The target was the bacterial NADP-dependent 3-hydroxy acid dehydrogenase YdfG.

Target sequence: MSGNRTWSGPAVIGALAAVAGIFGWRYFRSATADHELLPRGRALITGASSGIGEAFARRLAADGFDLTLVARREDRLRALAVELSAAYGVSVDVLKADLARDEDIARVSKVIEGADDLSLLVNNAGFGTRGNFSEVPLSRHLDMIRVHDIASVALTWAALPGMIARGGGGIVNVSSVAAFFPSGGGVTYTATKAYLNNFSEALAAELHGTGVKVQALCPGFTYSEFHETPEYEGFDRGKIPDALWMPAEVVVVESLAALNGDRVIIVPGRQYKGIVLAINSPLRGTIRGAAGAVRRRWHQRRQDSMIDSPAS

Starting minibinder: MDFFELLVALYETAEETAEKSEEEQMERFFEAVDDLGVTQPDIFEKALNIFKDLVEMVKEERQ

Predicted structure:
Amino acid sequence: MSGNRTWSGPAVIGALAAVAGIFGWRYFRSATADHELLPRGRALITGASSGIGEAFARRLAADGFDLTLVARREDRLRALAVELSAAYGVSVDVLKADLARDEDIARVSKVIEGADDLSLLVNNAGFGTRGNFSEVPLSRHLDMIRVHDIASVALTWAALPGMIARGGGGIVNVSSVAAFFPSGGGVTYTATKAYLNNFSEALAAELHGTGVKVQALCPGFTYSEFHETPEYEGFDRGKIPDALWMPAEVVVVESLAALNGDRVIIVPGRQYKGIVLAINSPLRGTIRGAAGAVRRRWHQRRQDSMIDSPAS
Amino acid sequence: MDFFELLVALYETAEETAEKSEEEQMERFFEAVDDLGVTQPDIFEKALNIFKDLVEMVKEERQ
């Protein structure tokens, strides 16, 4: 029995947020051995100033990785770098970069090429839009492609020769559960995330035998500082059911643990694993037949009544 | 309508109908997807599969 509804609603969200640091620390400790095959060295993380990127930075620093933190907000990166250096004794470099700009992509690529200790690349920088395709400015669509796909390809290309030569390393491309479901309102977003899934699988197949791992990490709703990014702009976070939220720390733990295995597409959370499996499942024949009959009756009733909205 | 808006609507529908008959669940599902403008057959099929999974998830949470 799921228990008291008043206890499972807003109180559960508040309790998870309030103790996320304590339970996040316990997850970090229990999962430390889960990425033993990944060589220690340096991790470069894009979009590192908030959200899942910040959670990667915190977990990897606790595990003893040196870091290069890449994001637009240099002040947030420097504050995080000071904190993590002091707490864990690791080296943390800061790179201010806007990955919608070719010059910044090239500059970060040169840093990657010069790093002889790069063992993990986390392509996490991203944002989204709300609204129909033709109503969102073209520049926002193109910037999503640049940040999600072009930057990820370029930085991965820069990282691979060194990782292959050293016989190890990992690349995590942060995608989304939305990659599995092409939808209106998310035309470019879902396409760019689906790109990352296919890119990651094809690249992993090419890298078989090299010791280099590639992952497409596909989270759902993840609580962090999402209000600071355009991805959730105009979305009412308070209306998202508790059962759909995941802490960023848990997403990171599942990602890093999965690098020990052969699976490329990683969907954190049991609820999202189920949703993705459902997306790809065919309807059973008897269920499809019953649904057709009910749908026909529903449409007939709809025809007998007025509709307030002329378009939907 | 983006995937995340659809997912929230399907979960809310599942939560409201988890203990109803399958026919009642389907009627509410059709109302929800019609209000959201889900018209393509293959997208509709995926939404239905998600909905049925969410109904089972809600039932398991209530046990």
């Amino acid at each position: 029995m799921s228990g008291n509804r008043t206890w499972s609603g807003p109180a559960v969200i508040g309790a998870l947020a309030a103790v996320a640091g304590i339970f996040g620390w316990r997850y970090f400790r229990s999962a430390t051995a889960d990425h033993e095959l990944l060589p220690r060295g340096r991790a470069l993380i894009t979009g590192a100033s908030s959200g899942i990127g910040e959670a990667f930075a915190r977990r990897l620093a606790a595990d003893g990785f040196d870091l290069t933190l890449v994001a637009r907000r240099e002040d947030r990166l420097r504050a995080l770098a000071v904190e993590l250096s002091a707490a864990y004794g690791v080296s943390v470099d800061v790179l201010k970069a806007d990955l919608a700009r070719d010059e910044d992509i090239a500059r970060v690529s040169k840093v990657i090429e010069g790093a002889d200790d790069l063992s993990l690349l986390v392509n996490n920088a991203g944002f989204g839009t709300r609204g129909n395709f033709s109503e969102v400015p073209l520049s926002r669509h193109l910037d999503m492609i640049r940040v999600h796909d072009i930057a990820s390809v370029a930085l991965t290309w820069a990282a691979l020769p060194g990782m292959i030569a050293r016989g190890g390393g990992g690349i995590v491309n942060v995608s989304s559960v939305a990659a599995f479901f092409p939808s209106g309102g998310g035309v470019t977003y879902t396409a760019t995330k689906a790109y990352l899934n296919n890119f990651s699988e094809a690249l992993a197949a090419e890298l078989h035998g090299t010791g280099v791992k590639v992952q497409a990490l596909c989270p759902g709703f993840t609580y962090s500082e999402f209000h600071e990014t355009p991805e959730y702009e105009g979305f009412d976070r308070g209306k998202i059911p508790d059962a759909l939220w995941m802490p960023a720390e848990v997403v990171v733990v599942e990602s890093l643990a999965a690098l020990n295995g052969d699976r490329v597409i990683i969907v954190p959370g049991r609820q999202y694993k189920g949703i993705v499996l459902a997306i790809n499942s065919p309807l059973r024949g008897t269920i499809r037949g019953a649904a057709g009959a009910v749908r026909r009756r529903w449409h007939q009733r709809r025809q007998d009544s007025m509709i307030d909205s002329p378009a939907s | 309508m983006d995937f995340f808006e659809l997912l929230v609507a399907l979960y809310e529908t599942a939560e409201e109908t988890a203990e109803k008959s399958e026919e009642e669940q389907m009627e509410r599902f059709f109302e929800a997807v019609d209000d959201l403008g889900v018209t393509q057959p293959d997208i509709f099929e995926k939404a239905l599969n998600i909905f049925k999974d969410l109904v089972e998830m809600v039932k398991e949470e209530r046990q």

Nothing was measured in a lab: every structure and every outcome here was a computer prediction.

## Design 1

Glu5Gln + Leu54Asn was predicted to be harmful. In the starting binder, our first incumbent, Glu5 formed a salt bridge with target Arg130 and lay against Phe235, while binder Leu54 met target Ile275. The variant could not be placed reliably, so the lost charge and the lost hydrophobic contact both remained suspects.

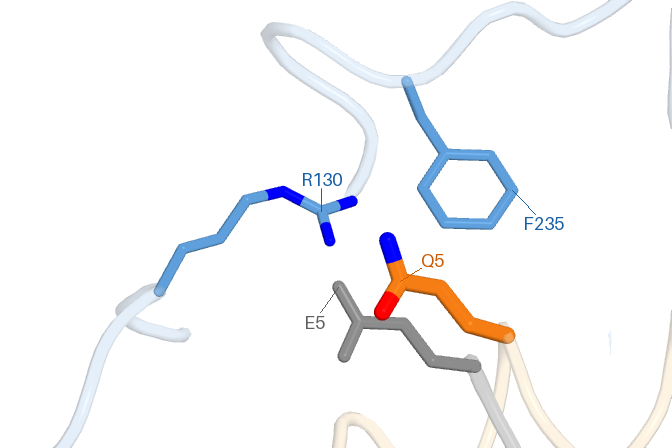
Glu5Gln beside target Arg130 and Phe235, with the old side chain gray, the new one orange and target residues blue. Here and below, any dashes link polar atoms that lie close in one sampled model; the text follows the consensus of the predictions, so the two can differ.

## Design 2

Phe44Ile + Glu61Pro was predicted to be harmless. Binder Phe44 had rested on target Arg295, which isoleucine only grazed, and proline gave up Glu61's faint contacts with target Ser2 and Ala243. Those contacts seemed dispensable, but with nothing gained, the incumbent stayed.

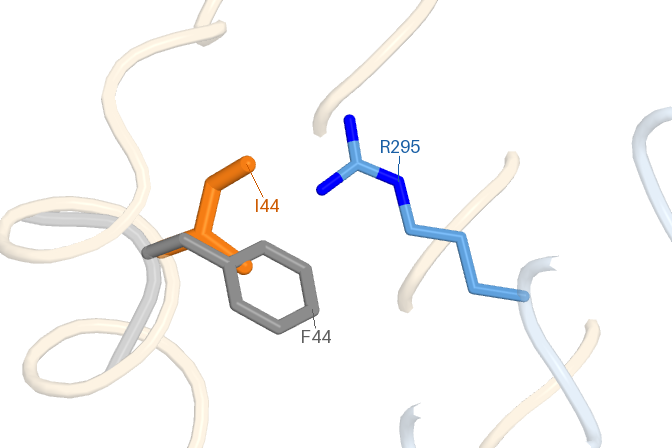
Phe44Ile next to target Arg295.

## Design 3

The prediction for Leu7Val + Lys46Phe was that it would be very harmful. Binder Leu7 had touched target Ile275, and binder Lys46 had lain along target Phe181 and Ile279. No dependable binding geometry emerged. Valine may have been too short, or a rigid ring a poor replacement for lysine's flexible chain.

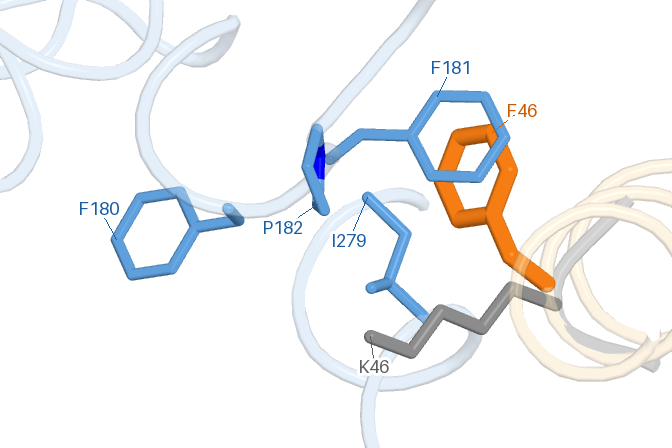
Lys46Phe, overlaid on the incumbent's pose, near target Phe180, Phe181, Pro182 and Ile279.

## Design 4

Phe3Tyr + Glu15Met was predicted to be severely harmful. Binder Phe3 had nestled among target Val177, Ala178, Phe181 and Ile279, whereas binder Glu15 had no lasting contact. The new complex was uncertain, but burying a hydroxyl in that hydrophobic pocket was a plausible cost.

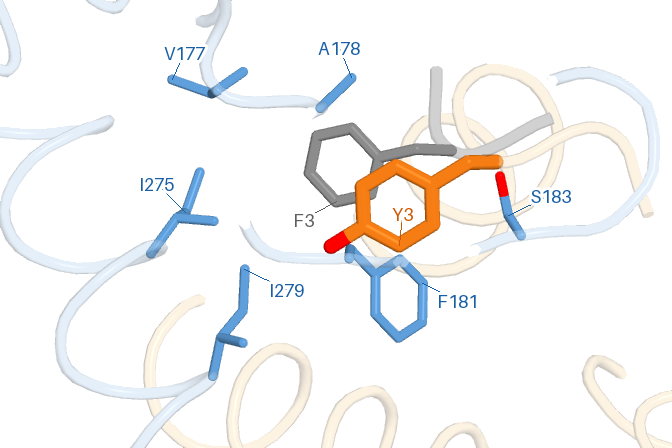
Phe3Tyr, overlaid on the incumbent's pose, among target Val177, Ala178, Phe181 and Ile279.

## Design 5

Next came Met1Asn + Lys46Met, predicted to be very harmful. Binder Met1 had hydrogen-bonded to target Gly184 through its backbone, which asparagine could in principle also do. Methionine at binder position 46 kept a flexible chain for target Phe181 and Ile279 but lacked the charge. Without a trustworthy pose, the contacts left the loss unexplained.

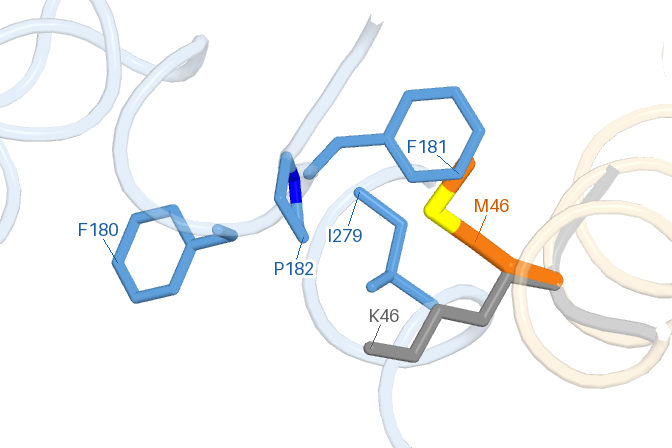
Lys46Met, superimposed on the incumbent's pose, beside target Phe181 and Ile279.

## Design 6

Phe3Arg + Met26Trp was predicted to be strongly harmful. One substitution put a charge where the binder's first helix had filled a hydrophobic pocket. The other added bulk where its second helix met target Ala291 and Val294. Either could explain why no convincing complex appeared.

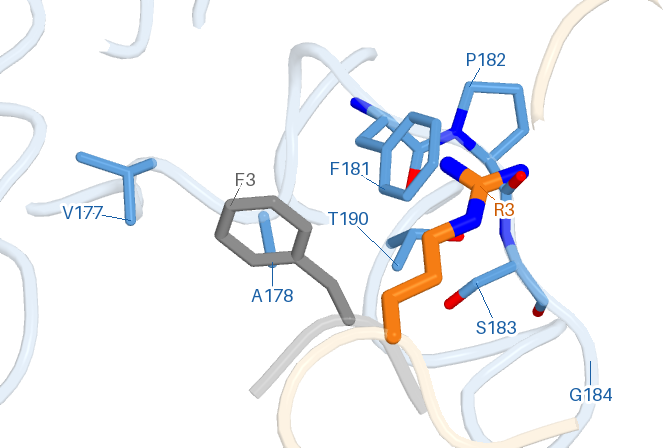
Phe3Arg, superimposed on the incumbent's pose, near target Val177, Ala178, Phe181 and Ser183.

## Design 7

With Tyr11Ser + Arg62Glu, the predicted effect was harmful. Binder Tyr11 had covered target Pro241 and Ala243, while binder Arg62 had no stable partner on the target. The variant's placement was unclear, but serine was probably too small to cover the same surface.

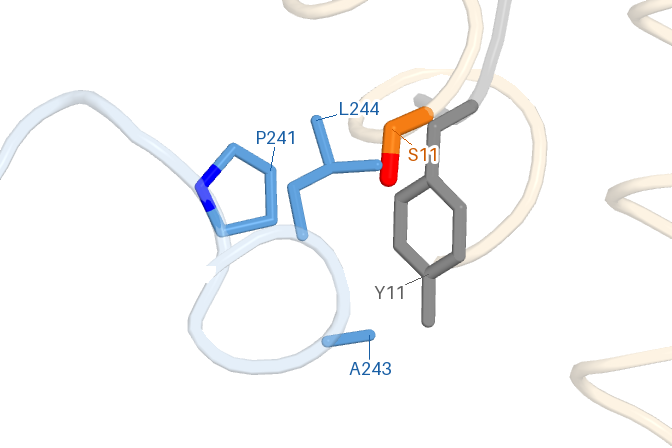
Tyr11Ser by target Pro241, Ala243 and Leu244.

## Design 8

Phe3Arg + Leu54Phe was predicted to be very harmful, and gave no reliable pose. Phenylalanine at binder position 54 might have crowded target Ile275. Still, every design replacing binder Phe3 had fared badly, which suggested a selective pocket, although that position was never changed alone.

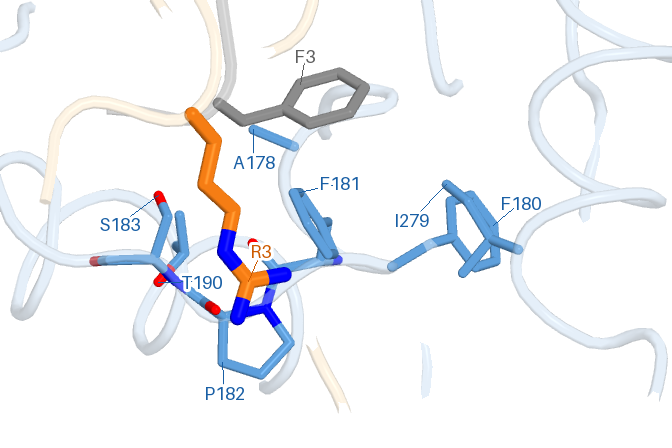
Phe3Arg, laid over the incumbent's pose, with target Ala178, Phe181 and Ile279.

## Design 9

Phe30Ile + Glu61Tyr came out as harmless in the prediction, so the starting binder remained the incumbent. Binder Phe30 had spanned target Ala291, Val294, Arg295 and Trp298; isoleucine kept only Trp298, and binder Tyr61 found no lasting contact. Perhaps in compensation, binder Glu31 gained a salt bridge to target Arg302, while binder Asp34 traded its contact with target Trp298 for a hydrogen bond to His299.

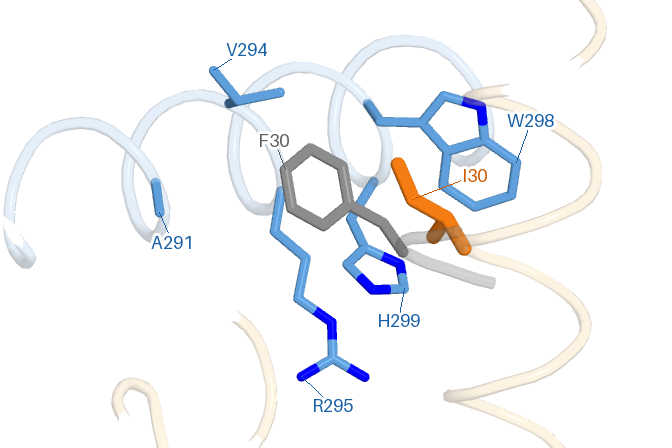
Phe30Ile facing target Ala291, Val294, Arg295 and Trp298.

## Design 10

Asp53Leu + Glu61Arg was predicted to be helpful, and became the incumbent. On the binder's third helix, Asp53 had faced target Gly274 and Ala278, while leucine met Gly274 and Ile275. That nonpolar patch probably suited a hydrocarbon better than a carboxylate. Binder Arg61 also settled against target Ala243, which glutamate had only brushed, so the credit belonged to the pair.

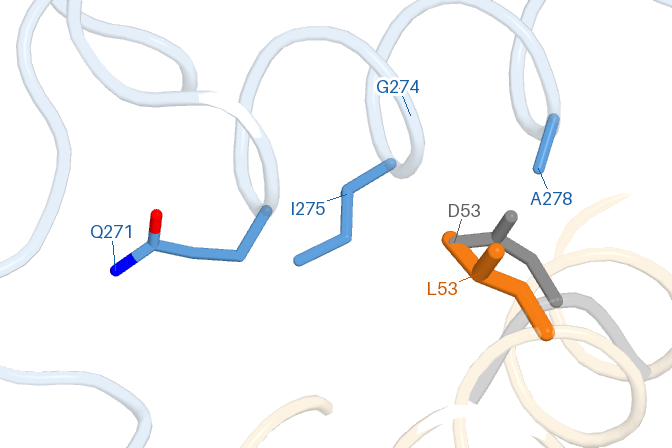
Asp53Leu beside target Gly274, Ile275 and Ala278.

## Design 11

Against the new incumbent, Glu45Leu + Asn49Leu was predicted to be harmful. Binder Glu45 had made a salt bridge with target Arg288, and binder Asn49 had hydrogen-bonded to the target backbone at Ala278 and Ser281. Both leucines reached target Arg284 and Ile287, but the new packing apparently did not repay the lost polar bonds.

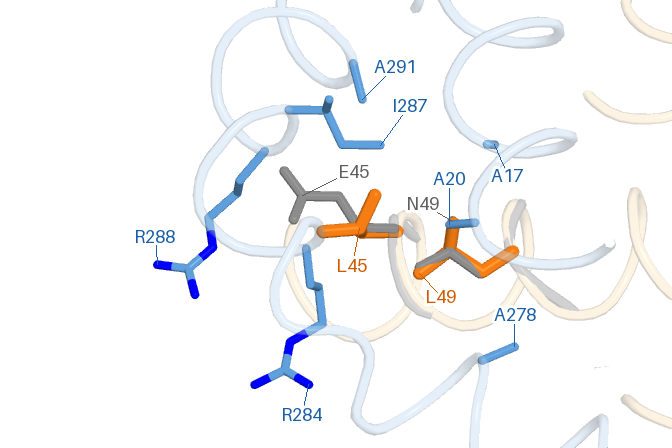
Glu45Leu + Asn49Leu near target Ala278, Arg284, Ile287 and Arg288, with the old binder laid onto the new pose.

## Design 12

Phe30Leu + Arg61Ala was predicted to be harmless, and was not kept. Binder Leu30 held target Arg295 and Trp298 but let go of Val294, and binder Ala61 no longer reached target Ala243. The interface seemed to tolerate smaller side chains at both positions.

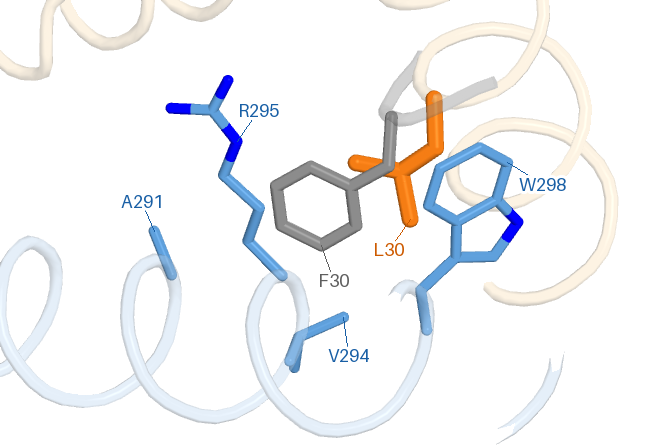
Phe30Leu alongside target Val294, Arg295 and Trp298.

## Design 13

Glu12Lys + Glu45Asp, predicted to be helpful, took over as the incumbent. Binder Glu12 had only skimmed target Lys239, whereas lysine hydrogen-bonded to that residue's backbone and leaned on target Pro241. Binder Asp45 stayed against target Leu283 while the salt bridge moved from target Arg288 to Arg295. Binder Glu27 also gained a salt bridge to target Arg297, and binder Phe30 now touched target Arg297 and Arg301. Either substitution could have driven the gain.

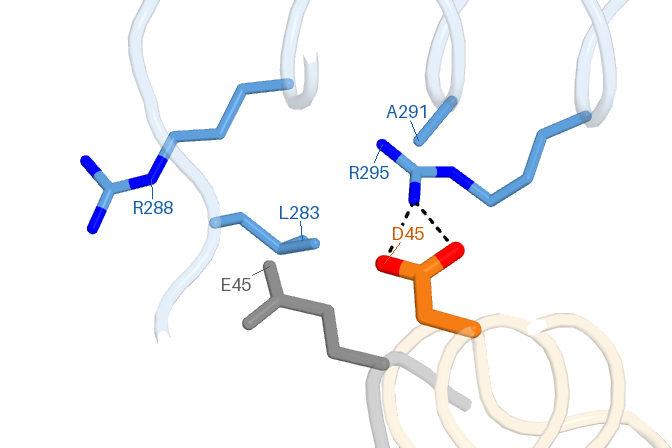
Glu45Asp among target Leu283, Arg288 and Arg295.

## Design 14

Lys46Tyr + Asn49Tyr was predicted to be severely harmful. Binder Tyr46 still touched target Phe181 and Ile279, but binder Tyr49 lacked asparagine's hydrogen bond to the backbone of target Ala278. Despite some new contacts, binder Phe3, Leu6 and Leu7 lost target Ile279, Phe181 and Ile275, respectively. The bulky rings may have levered the first helix out of its seat.

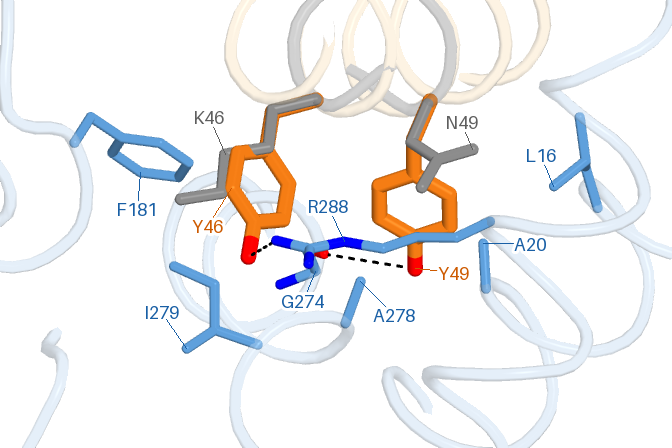
Lys46Tyr + Asn49Tyr near target Phe181, Ala278 and Ile279, with the old binder laid onto the new pose.

## Design 15

For Phe30Leu + Ala32Val, the predicted effect was helpful, and both substitutions were kept. Binder Leu30 retained target Val294 and Trp298 while releasing Arg297 and Arg301. Binder position 32 had no regular target contact before or after, so the contacts did not explain the gain. Phe30Leu had earlier been part of a neutral pair; valine may have acted within the binder, or the changed background may have mattered.

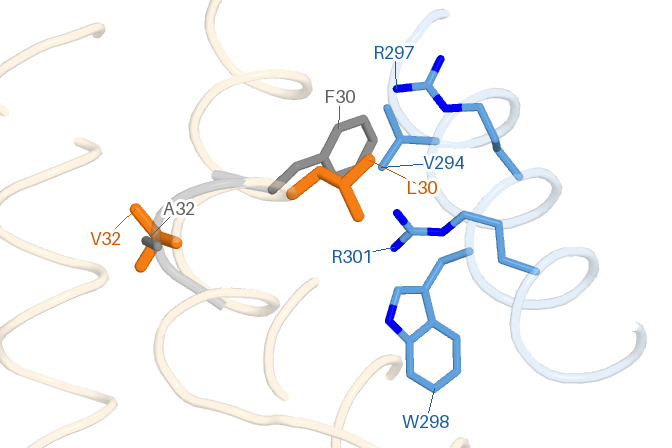
Phe30Leu + Ala32Val with target Val294, Arg297, Trp298 and Arg301.

## Design 16

Glu27Gln + Asp34Leu was predicted to be harmful. These acids on the binder's second helix had formed salt bridges with target Arg297 and Arg301, respectively. Glutamine made no lasting contact, while leucine lay against target Val294, Arg297 and Trp298. Packing shifted elsewhere too, but this arginine-rich target helix seemed to prefer acidic partners.

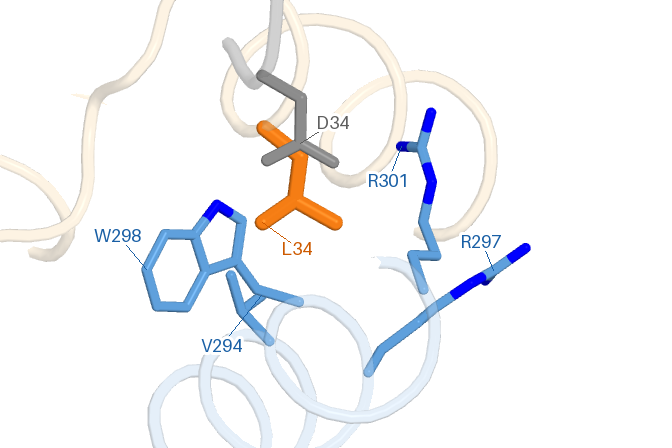
Asp34Leu facing target Val294, Arg297, Trp298 and Arg301.

## Design 17

Phe4Ile + Arg61Phe was predicted to be harmful, leaving the incumbent in place. Binder Phe4 had linked target Val177 and Ala178 with Phe221 and Phe235; isoleucine reached only the latter pair. Binder Phe61 lost target Ala243, and the salt bridge from binder Glu5 to target Arg130 disappeared. Losing the ring at position 4 may have loosened the first helix, though the substitutions were not tested separately.

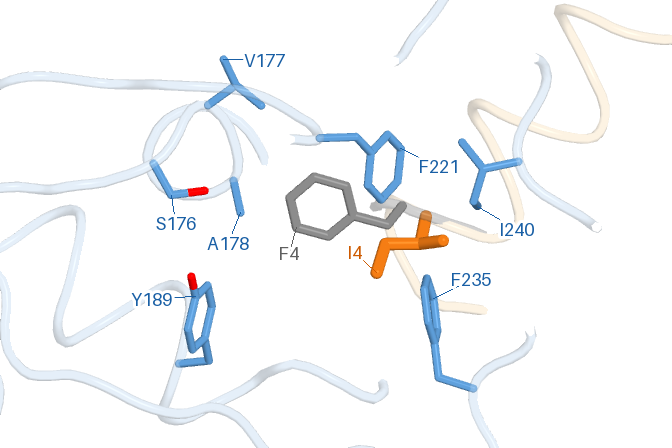
Phe4Ile among target Val177, Ala178, Phe221 and Phe235.

## What the predictions favored

The best overall was design 15, predicted to be far better than the start. It carried Asp53Leu + Glu61Arg, Glu12Lys + Glu45Asp and Phe30Leu + Ala32Val.

Final sequence: MDFFELLVALYKTAEETAEKSEEEQMERFLEVVDDLGVTQPDIFDKALNIFKLLVEMVKERRQ

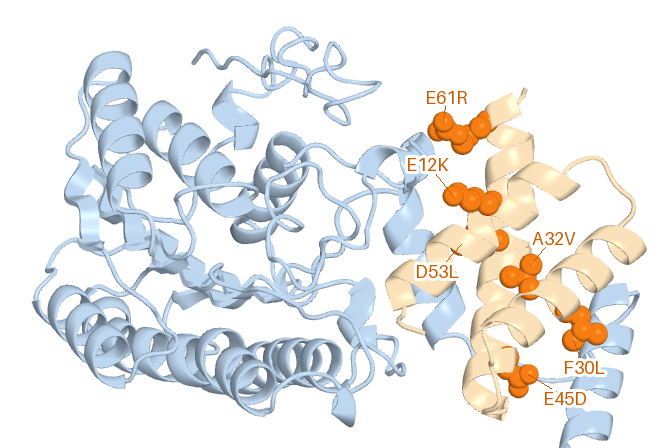
The whole final complex, with the target pale blue, the binder pale orange and the side chains that differ from the start as orange spheres.

Because substitutions came in pairs, preferences at single positions remained inferences. On the binder's first helix, the predictions favored hydrophobic anchors: phenylalanines at positions 3 and 4 for the target surface around Val177, Phe181 and Phe221, leucine at 7 for target Ile275, and a large ring at 11 for target Pro241. On the third helix, they favored leucines at 53 and 54, also against target Ile275, and lysine at 46 along target Phe181 and Ile279.

Around that core, they favored matched polar groups. Binder acids at 5, 27, 34 and 45 paired with target Arg130, Arg297, Arg301 and Arg295, respectively, and binder Lys12 and Asn49 hydrogen-bonded to the target backbone. Binder positions 30, 44 and 61 were more forgiving.

The predictions argued against polar or charged groups at binder position 3, smaller anchors at 4, 7 and 11, replacing Lys46, bulk at 49, and trading salt bridges or hydrogen bonds for hydrophobic contact alone.